# A nanobody against ribosomal silencing factor RsfS

The surface of ribosomal silencing factor RsfS covered by this nanobody ran from a β-sheet bearing hydrophobic and acidic side chains, across the neighbouring loops, to a helical stretch rich in aromatics. Every structure and binding outcome described here was computed, not measured.

Target sequence: MQAEQLKDLVVTALENIKAQDVSVIDVRDRTSVTDYMVLASGTSSRHVKSLADSVVSDAKDQGVKANNVEGAGGSDWILVDLGDVVVHLMMPAAREFYDLERFWRDAPDVGAAGSE

Starting nanobody: EVQLVESGGGVVQPGRSLRLSCAASGFRIFLFFMHWVRQAPGKGLEWIGNIFGLGNTDYNPSLKSLVTISRDDSTNTLYLQMNSLRAEDTAIYYCARPNPGDFRLSGDPDFDYWGKGTLVTVSS

Predicted structure:
């Protein structure tokens, strides 16, 4: 399955069970180890778990086995590594605290501070 | 199986530099805030810094001028470069991975995996 198709499958799986604030970051120009980052929020730890299970299940049904699923026991932040797509599923407070999207966007170390 | 193995420690003279390595297996290190911490003899743990994302680093302000953290994603290896070493830098150095599942927003990050450490001794 191509990375873009896998990304679309992940977004659909998340939307089907009402993920909040789904965000897709294309990182193909920034790193060689993955193609897309997908972030989404759940409304409870149980919802975050359900989002992760849906992503893993839908990818598996299309022949994509997750390399790793981290955090499933503790559910404020679950990471699903599908290879070409990496999925971060988080409670809103964890997402705000870590601000993960900033780390994967095209913001240089000095550009974020406006020092140019 | 997640493993972290530190190496590169040893005896070094004051004023010298040393680079430590942390080889990771069982997960891809670019996906996590990867940390270096150290413990001097008879002391508590001291946080050195971390790296995440596209190479963004954050450091203990008291050590910031002396250390650099880097990462090689192709070899899944974390590095700590230490410069101008002093006797007080004698410690066991550990790399650590946070536990996303046990994260608590009101507390310090929990680490779910640690290496066994590598000893650095700075003596003249």
């Amino acid at each position: 399955m191509q990375a873009e198709q896998l990304k679309d499958l992940v977004v659909t799986a998340l939307e089907n069970i009402k993920a909040q604030d789904v965000s897709v970051i294309d990182v193909r120009d920034r790193t060689s180890v993955t193609d897309y980052m997908v972030l989404a929020s759940g409304t409870s730890s149980r919802h975050v778990k359900s989002l992760a299970d849906s992503v893993v299940s839908d990818a598996k049904d299309q022949g994509v086995k997750a390399n790793n699923v981290e955090g499933a026991g503790g559910s404020d932040w679950i990471l699903v590594d599908l290879g070409d797509v990496v999925v971060h599923l988080m409670m809103p407070a964890a997402r705000e605290f870590y601000d993960l999207e900033r780390f994967w966007r095209d913001a240089p170390d000095v550009g974020a501070a406006g020092s140019e | 199986e997640v493993q972290l193995v530190e190496s590169g420690g040893g005896v070094v003279q004051p004023g010298r530099s040393l680079r430590l390595s942390c080889a990771a297996s069982g997960f891809r290190i670019f996906l996590f805030f990867m940390h270096w911490v150290r413990q001097a003899p008879g002391k508590g743990l001291e946080w050195i810094g971390n790296i995440f994302g596209l190479g963004n680093t954050d450091y203990n302000p008291s050590l910031k001028s002396l250390v650099t953290i880097s990462r090689d994603d192709s070899t899944n290896t974390l590095y700590l470069q230490m410069n101008s070493l002093r006797a007080e830098d004698t410690a066991i150095y550990y790399c650590a991975r946070p536990n996303p599942g046990d994260f608590r927003l009101s507390g310090d990050p929990d680490f779910d995996y640690w290496g066994k450490g590598t000893l650095v001794t700075v003596s003249s």

Numbering is sequential along each chain and follows no antibody scheme. Each trial edited the incumbent, the best design up to that point, and its edits were carried forward only if they improved on it.

## The aromatic patch and the loop beside it

Trial 1 made G53L in CDR2 and G101N in CDR3. Binder G53 had only grazed target F103 and W104, and G101 had lightly touched target G71, G74, S75 and W77. Given these edits, predicted binding dropped. The leucine packed against target W104 and the asparagine against target G71 and G74, but the nanobody shifted and its F33 lost target F103. The added bulk may have displaced existing packing.

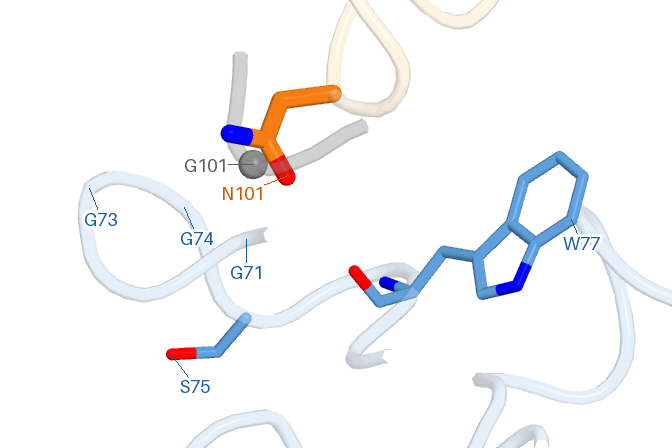
G101N beside target G71, G74, S75 and W77, with the old side chain gray, the new one orange and target residues blue. In every panel, a dashed line is a polar contact in that particular model; the text follows the consensus of the predictions, so the two can differ.

Trial 2 combined F33P and F52R. Binder F33 had rested on target W77, Y98, L100 and F103, and F52 on target L100, F103 and W104. In the prediction, this variant looked likely to bind less tightly than the incumbent. The pose moved, the proline kept only target Y98, and the arginine found no lasting partner. Neither a small ring nor a charged chain seemed able to cover this hydrophobic patch.

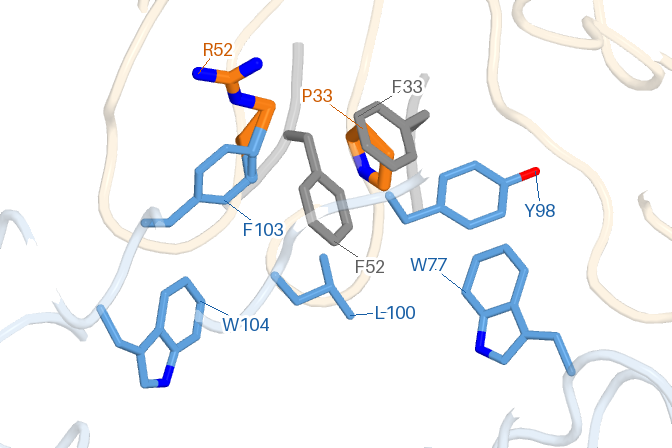
F33P and F52R with target W77, Y98, L100, F103 and W104.

Trial 3 returned to the lightly engaged glycines with G53A and G101R. With these, the modelled complex seemed more loosely bound. The alanine made no stable contact, the arginine merely brushed target S75 and D76, and binder F103 lost target Y98 as the pose shifted. At least one glycine probably mattered for its small size or backbone freedom.

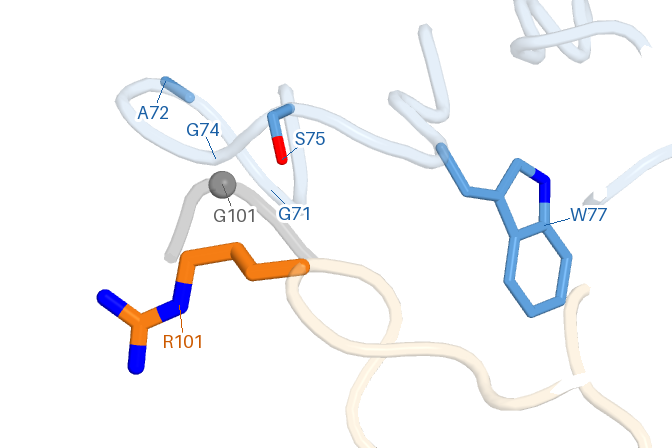
G101R with target G71, G74, S75 and W77.

## CDR1 and the face of the sheet

Trial 4 made R28Y alone. Binder R28 had formed a salt bridge with target D81 and hydrogen bonds to the backbone of target V33 and G83. Predicted binding fell sharply. The nanobody could no longer be placed reliably, so there were no new contacts to read. Tyrosine lacks arginine's charge and its fan of hydrogen-bond donors, which had probably anchored CDR1.

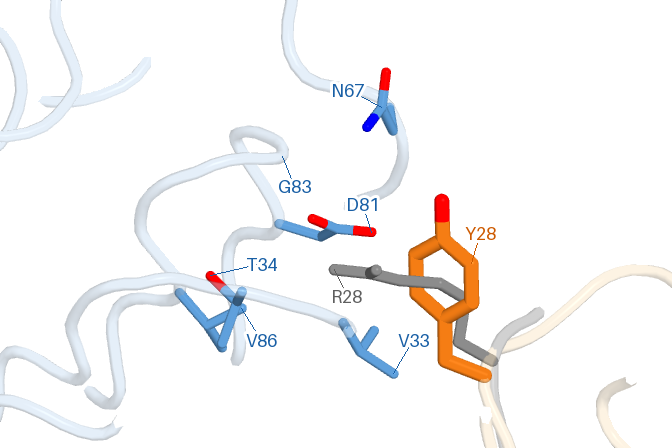
R28Y with target V33, D81 and G83.

Trial 5 paired F30M with F33I. Binder F30 had packed against target V33, T34 and W104, and F33 against the patch around target Y98. The variant was expected to bind far less tightly than the incumbent, and its pose was uncertain. Both replacements were hydrophobic, suggesting that at least one site also needed the breadth of a ring.

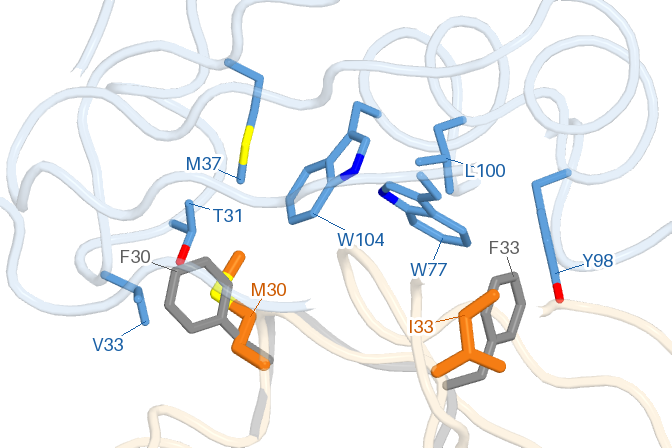
F30M and F33I with target V33, W77, Y98, L100 and W104.

Trial 6 made R28E and N56D, changing the partner of target D81 and an asparagine that lay against target F103. The computed complex seemed much more loosely bound, with no dependable arrangement. A glutamate facing target D81 would turn attraction into repulsion, although the effect of N56D could not be separated out.

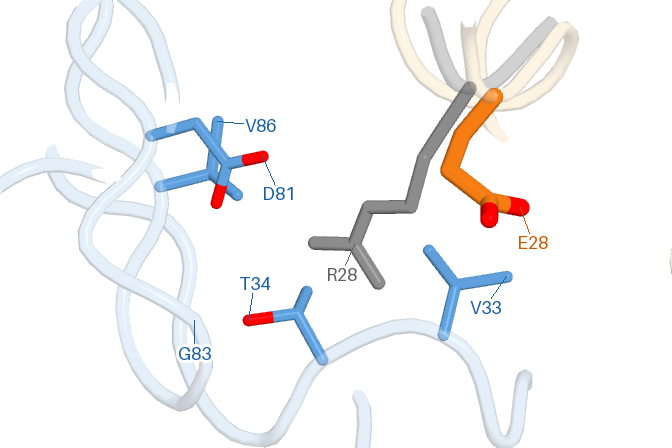
R28E with target V33, D81 and G83.

Trial 7 introduced F30H and P109A. Binder F30 had touched target V33, T34 and W104, whereas P109 had no consistent contact. Binding was predicted to drop. The histidine kept target V33 and W104 and hydrogen-bonded to T31, but gave up T34, while binder L31 lost target L79. A smaller, polar ring may have filled the site less well, or the proline may have helped shape CDR3.

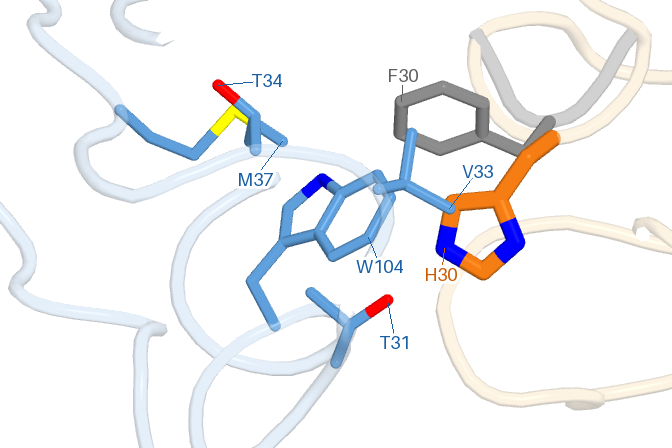
F30H with target T31, V33, T34 and W104.

Trial 8 made L31G and L105I. Binder L31 had sat on the sheet at target L79, D81 and V86, and L105 against target A93. This variant was predicted to bind much less tightly than the incumbent, and no trustworthy pose emerged. Stripping a side chain from the sheet contact seemed a likelier cause than exchanging leucine for its isomer, but neither edit was tried alone.

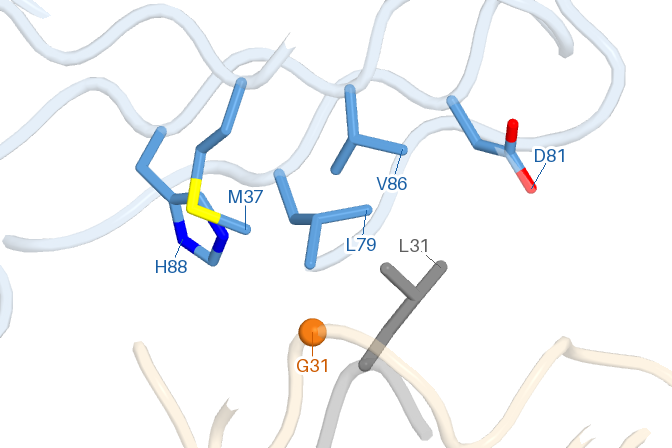
L31G with target L79, D81 and V86.

## The helical stretch and the edge of the sheet

Trial 9 combined F33I and F52A, replacing the binder rings that shared target L100 and F103. Predicted binding dropped steeply, and the nanobody's position was left unresolved. The smaller side chains probably could not span the target's aromatic patch.

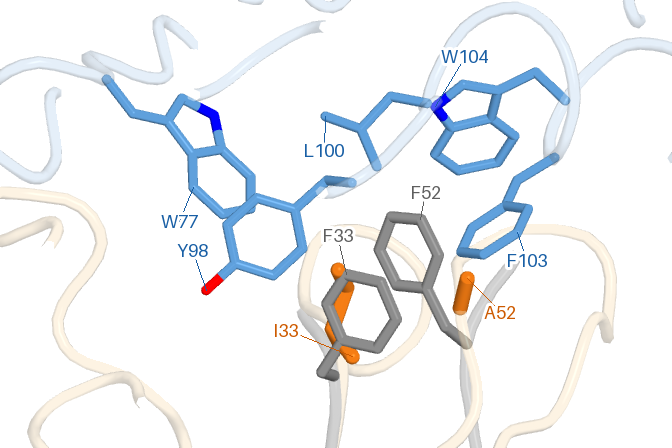
F33I and F52A with target W77, Y98, L100, F103 and W104.

Trial 10 made F52Y, at the ring lying on target L100, F103 and W104. Taken alone, the edit was predicted to give tighter binding, and this variant became the incumbent. The tyrosine preserved that packing and added a hydrogen bond to target W104, while binder F103 gained contact with target D76. The hydroxyl apparently found a polar partner at no cost to the ring's fit.

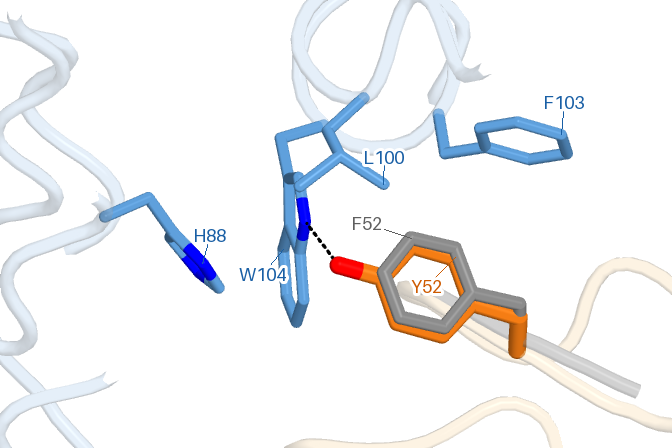
F52Y with target L100, F103 and W104.

Trial 11 added F32H and F33Y to that design. Binder F32 had touched target E70, and F33 now lay on target Y98, L100 and F103. The modelled complex seemed more loosely bound. The histidine retained target E70, but the tyrosine sat on target W77 and Y98, away from L100 and F103, and binder F30 lost target V86. Here a hydroxyl may have drawn the ring off its hydrophobic partners, though F32H could also have contributed.

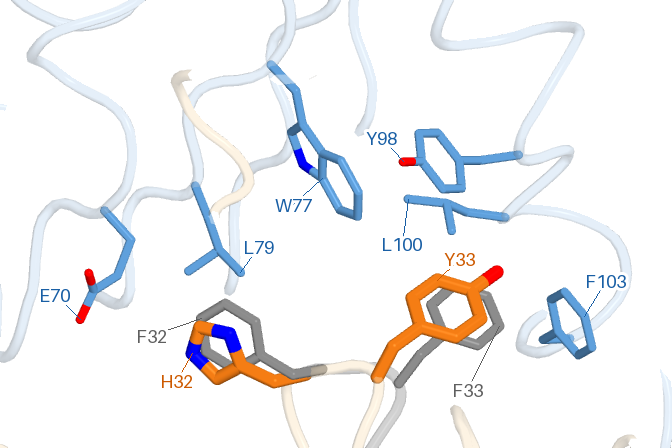
F33Y and F32H with target E70, W77, Y98, L100 and F103.

Trial 12 made R97Q and P100H in CDR3. Binder R97 had formed a salt bridge with target E70, and P100 had packed against target E70 and W77. Computed binding fell. The glutamine held no contact, the histidine only skimmed target E70, G71 and W77, and binder F103 lost target D76 and A94. Losing the charge pair, the compact packing or both could have accounted for this.

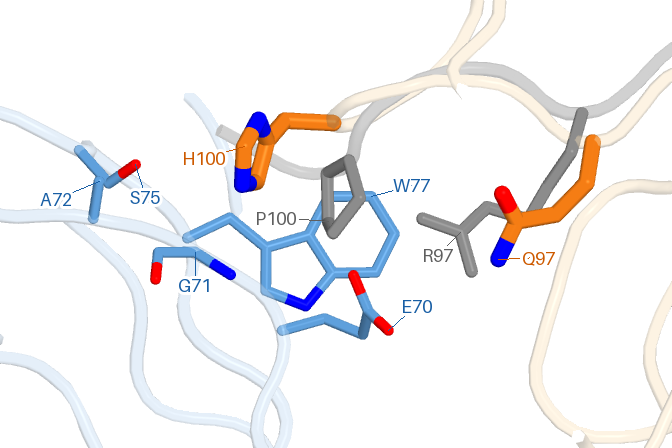
P100H and R97Q with target E70, G71 and W77.

Trial 13 brought Y52N and L54D. Binder Y52 had covered target L100, F103 and W104, and L54 had leaned on target R30, T31 and W104. The variant was expected to bind far less tightly than the incumbent and could not be positioned with confidence. Short polar side chains are costly to bury, and probably made poor partners for the target tryptophan.

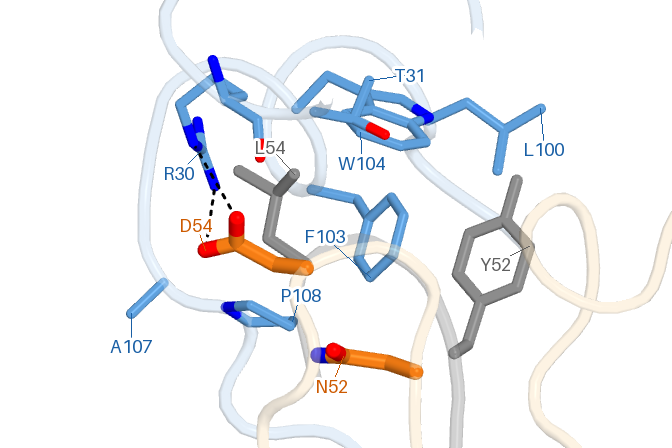
L54D and Y52N with target R30, T31, L100, F103 and W104.

## CDR3, CDR2 and the flanking loops

Trial 14 made P100V and L105G. Binder P100 had touched target E70 and W77, and L105 by now rested on target F97. With these edits the modelled complex seemed more tightly bound, and both were kept. The valine packed against target W77 and the new glycine made no lasting contact, but binder G101 gained backbone-to-backbone hydrogen bonds with target S75 and W77. Either edit could have freed CDR3 to lie along the target's main chain.

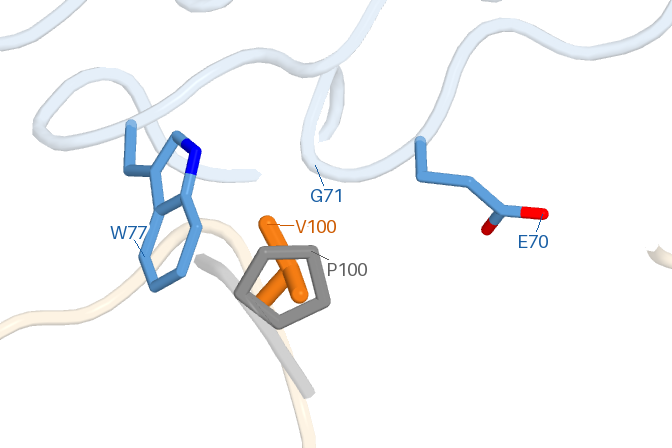
P100V with target E70, G71 and W77.

Trial 15 combined N56H and R104Y. Binder N56 had lain against target F103, while R104 had no regular partner. Predicted binding rose, and both edits passed into the incumbent. The histidine packed against target F103 and P108 and hydrogen-bonded to the backbone of target F103 and D106. Binder L54 also gained a main-chain hydrogen bond with target F103. Since binder Y104 stayed unengaged, the histidine's mix of ring packing and polarity was the likelier explanation, though it was not isolated.

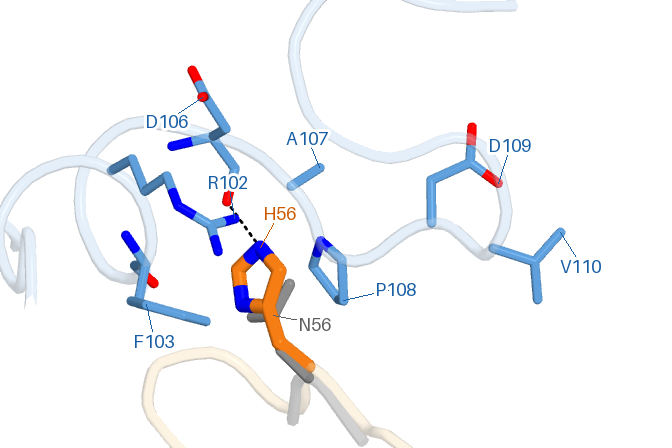
N56H with target F103, D106 and P108.

Trial 16 made L54G and G101Y. Binder L54 had packed against target R30, T31 and W104, and G101 had paired with the backbone of target S75, D76 and W77. The variant was predicted to bind much less tightly than the incumbent. In a shifted pose, binder G54 kept only its backbone bond to target F103. The tyrosine lay on target G74 and S75, with hydrogen bonds to target G74 and Y98. These and other new contacts apparently could not replace the leucine's packing and the backbone pairing.

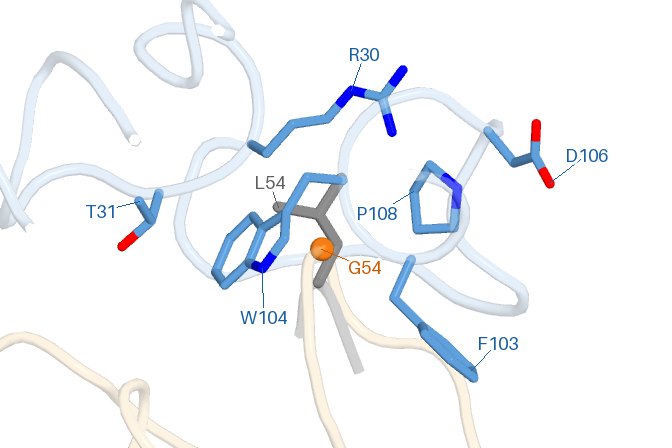
L54G with target R30, T31, F103 and W104.

## Hydrophobic contacts on helix and sheet

Trial 17 introduced F103Y and G107E. Binder F103 had packed against target D76, A93, A94, F97 and Y98, with a backbone hydrogen bond to D76, while binder G107 had just reached target F97. The computed complex seemed more loosely bound. The tyrosine kept only target A93, A94 and F97, the glutamate found no partner, and binder G101 lost its bond to target S75. The hydroxyl or the new charge may have nudged CDR3 off the target loop.

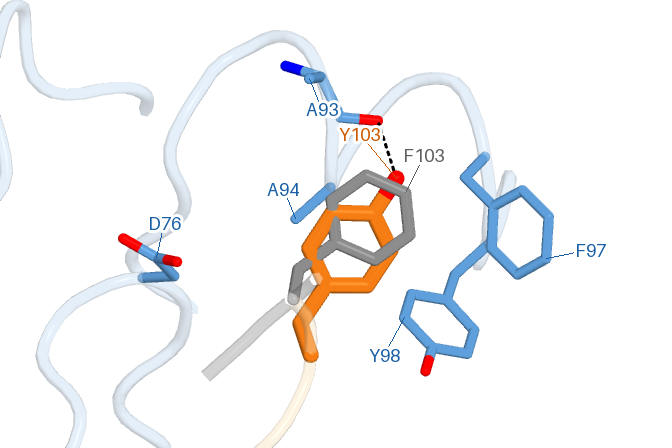
Binder F103Y with target D76, A93, A94, F97 and Y98.

Trial 18 made F27M and L31F. Binder F27 had grazed target N68, and L31 had sat on target L79, D81 and V86. Predicted binding dropped sharply. The methionine brushed target N68 and E70, and the new ring lay on target V33, T34, M37 and V86. Binder F30 lost target T34 and V86, and binder L54 lost its backbone bond, although other contacts formed. The ring may have crowded binder F30, but the contacts did not fully explain so large a loss.

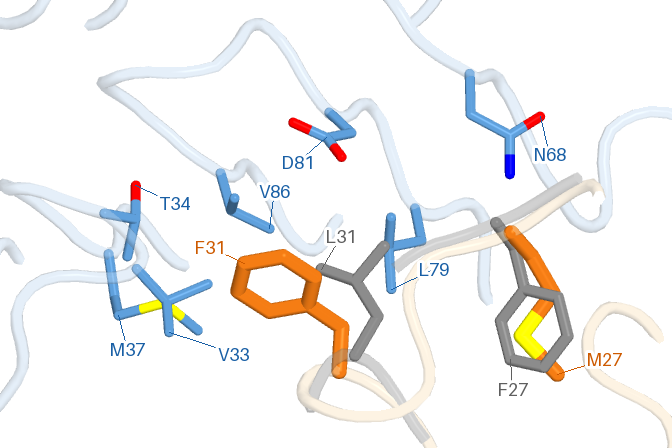
L31F and F27M with target V33, T34, M37, N68, L79 and V86.

Trial 19 paired Y52F with F103V. Binder Y52 had hydrogen-bonded to target W104, and binder F103 had bridged target D76 and the helix around F97. The variant was expected to bind far less tightly than the incumbent. Binder F52 lost target W104, the valine touched only target W77 and Y98, and binder G101 lost its backbone pairing. The reversion probably undid the gain of trial 10, while the valine may have been too small to brace CDR3.

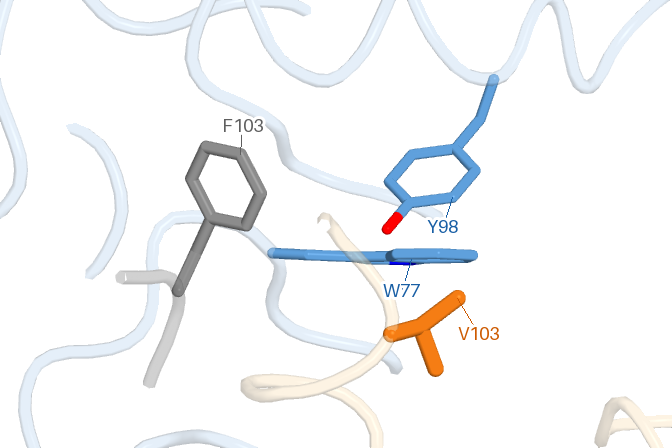
Binder F103V with target W77 and Y98, the old binder laid onto the new pose.

## The whole interface

The best design overall came from trial 15 and carried F52Y, N56H, P100V, R104Y and L105G. It was predicted to bind far better than the starting nanobody, with a confidently modelled interface.

Final nanobody: EVQLVESGGGVVQPGRSLRLSCAASGFRIFLFFMHWVRQAPGKGLEWIGNIYGLGHTDYNPSLKSLVTISRDDSTNTLYLQMNSLRAEDTAIYYCARPNVGDFYGSGDPDFDYWGKGTLVTVSS

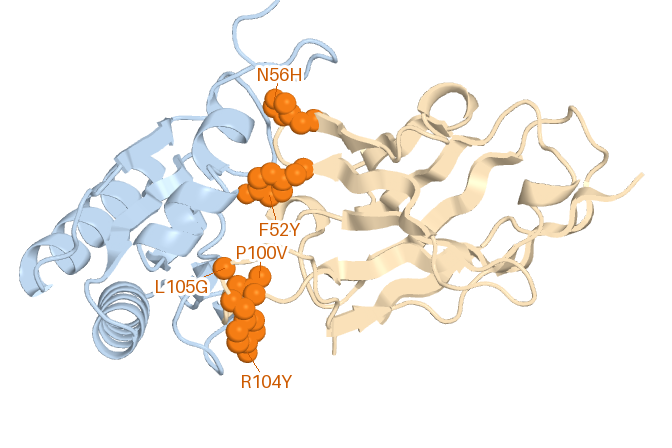
The final complex, with the target pale blue, the binder pale orange and side chains that differ from the start as orange spheres.

The predictions favored a hydrophobic centre on the binder: phenylalanines at 30, 33 and 103, leucines at 31 and 54, and a tyrosine at 52 able to both pack against and hydrogen-bond to target W104. Around it, they favored arginines at binder 28 and 97, facing target D81 and E70, and a histidine at binder 56 reaching the target backbone. In CDR3, valine at 100 with glycines at 101 and 105 went with main-chain pairing along target S75 to W77. Only the preferences at binder 28 and 52 rested on single edits, and the others were inferred from pairs.

The predictions disfavored removing the charge of binder R28, shrinking the central hydrophobic side chains or swapping them for strongly polar ones, and adding bulk at binder 31, 53 or 101. New contacts tended to help the modelled complex when the central packing and existing backbone hydrogen bonds survived alongside them.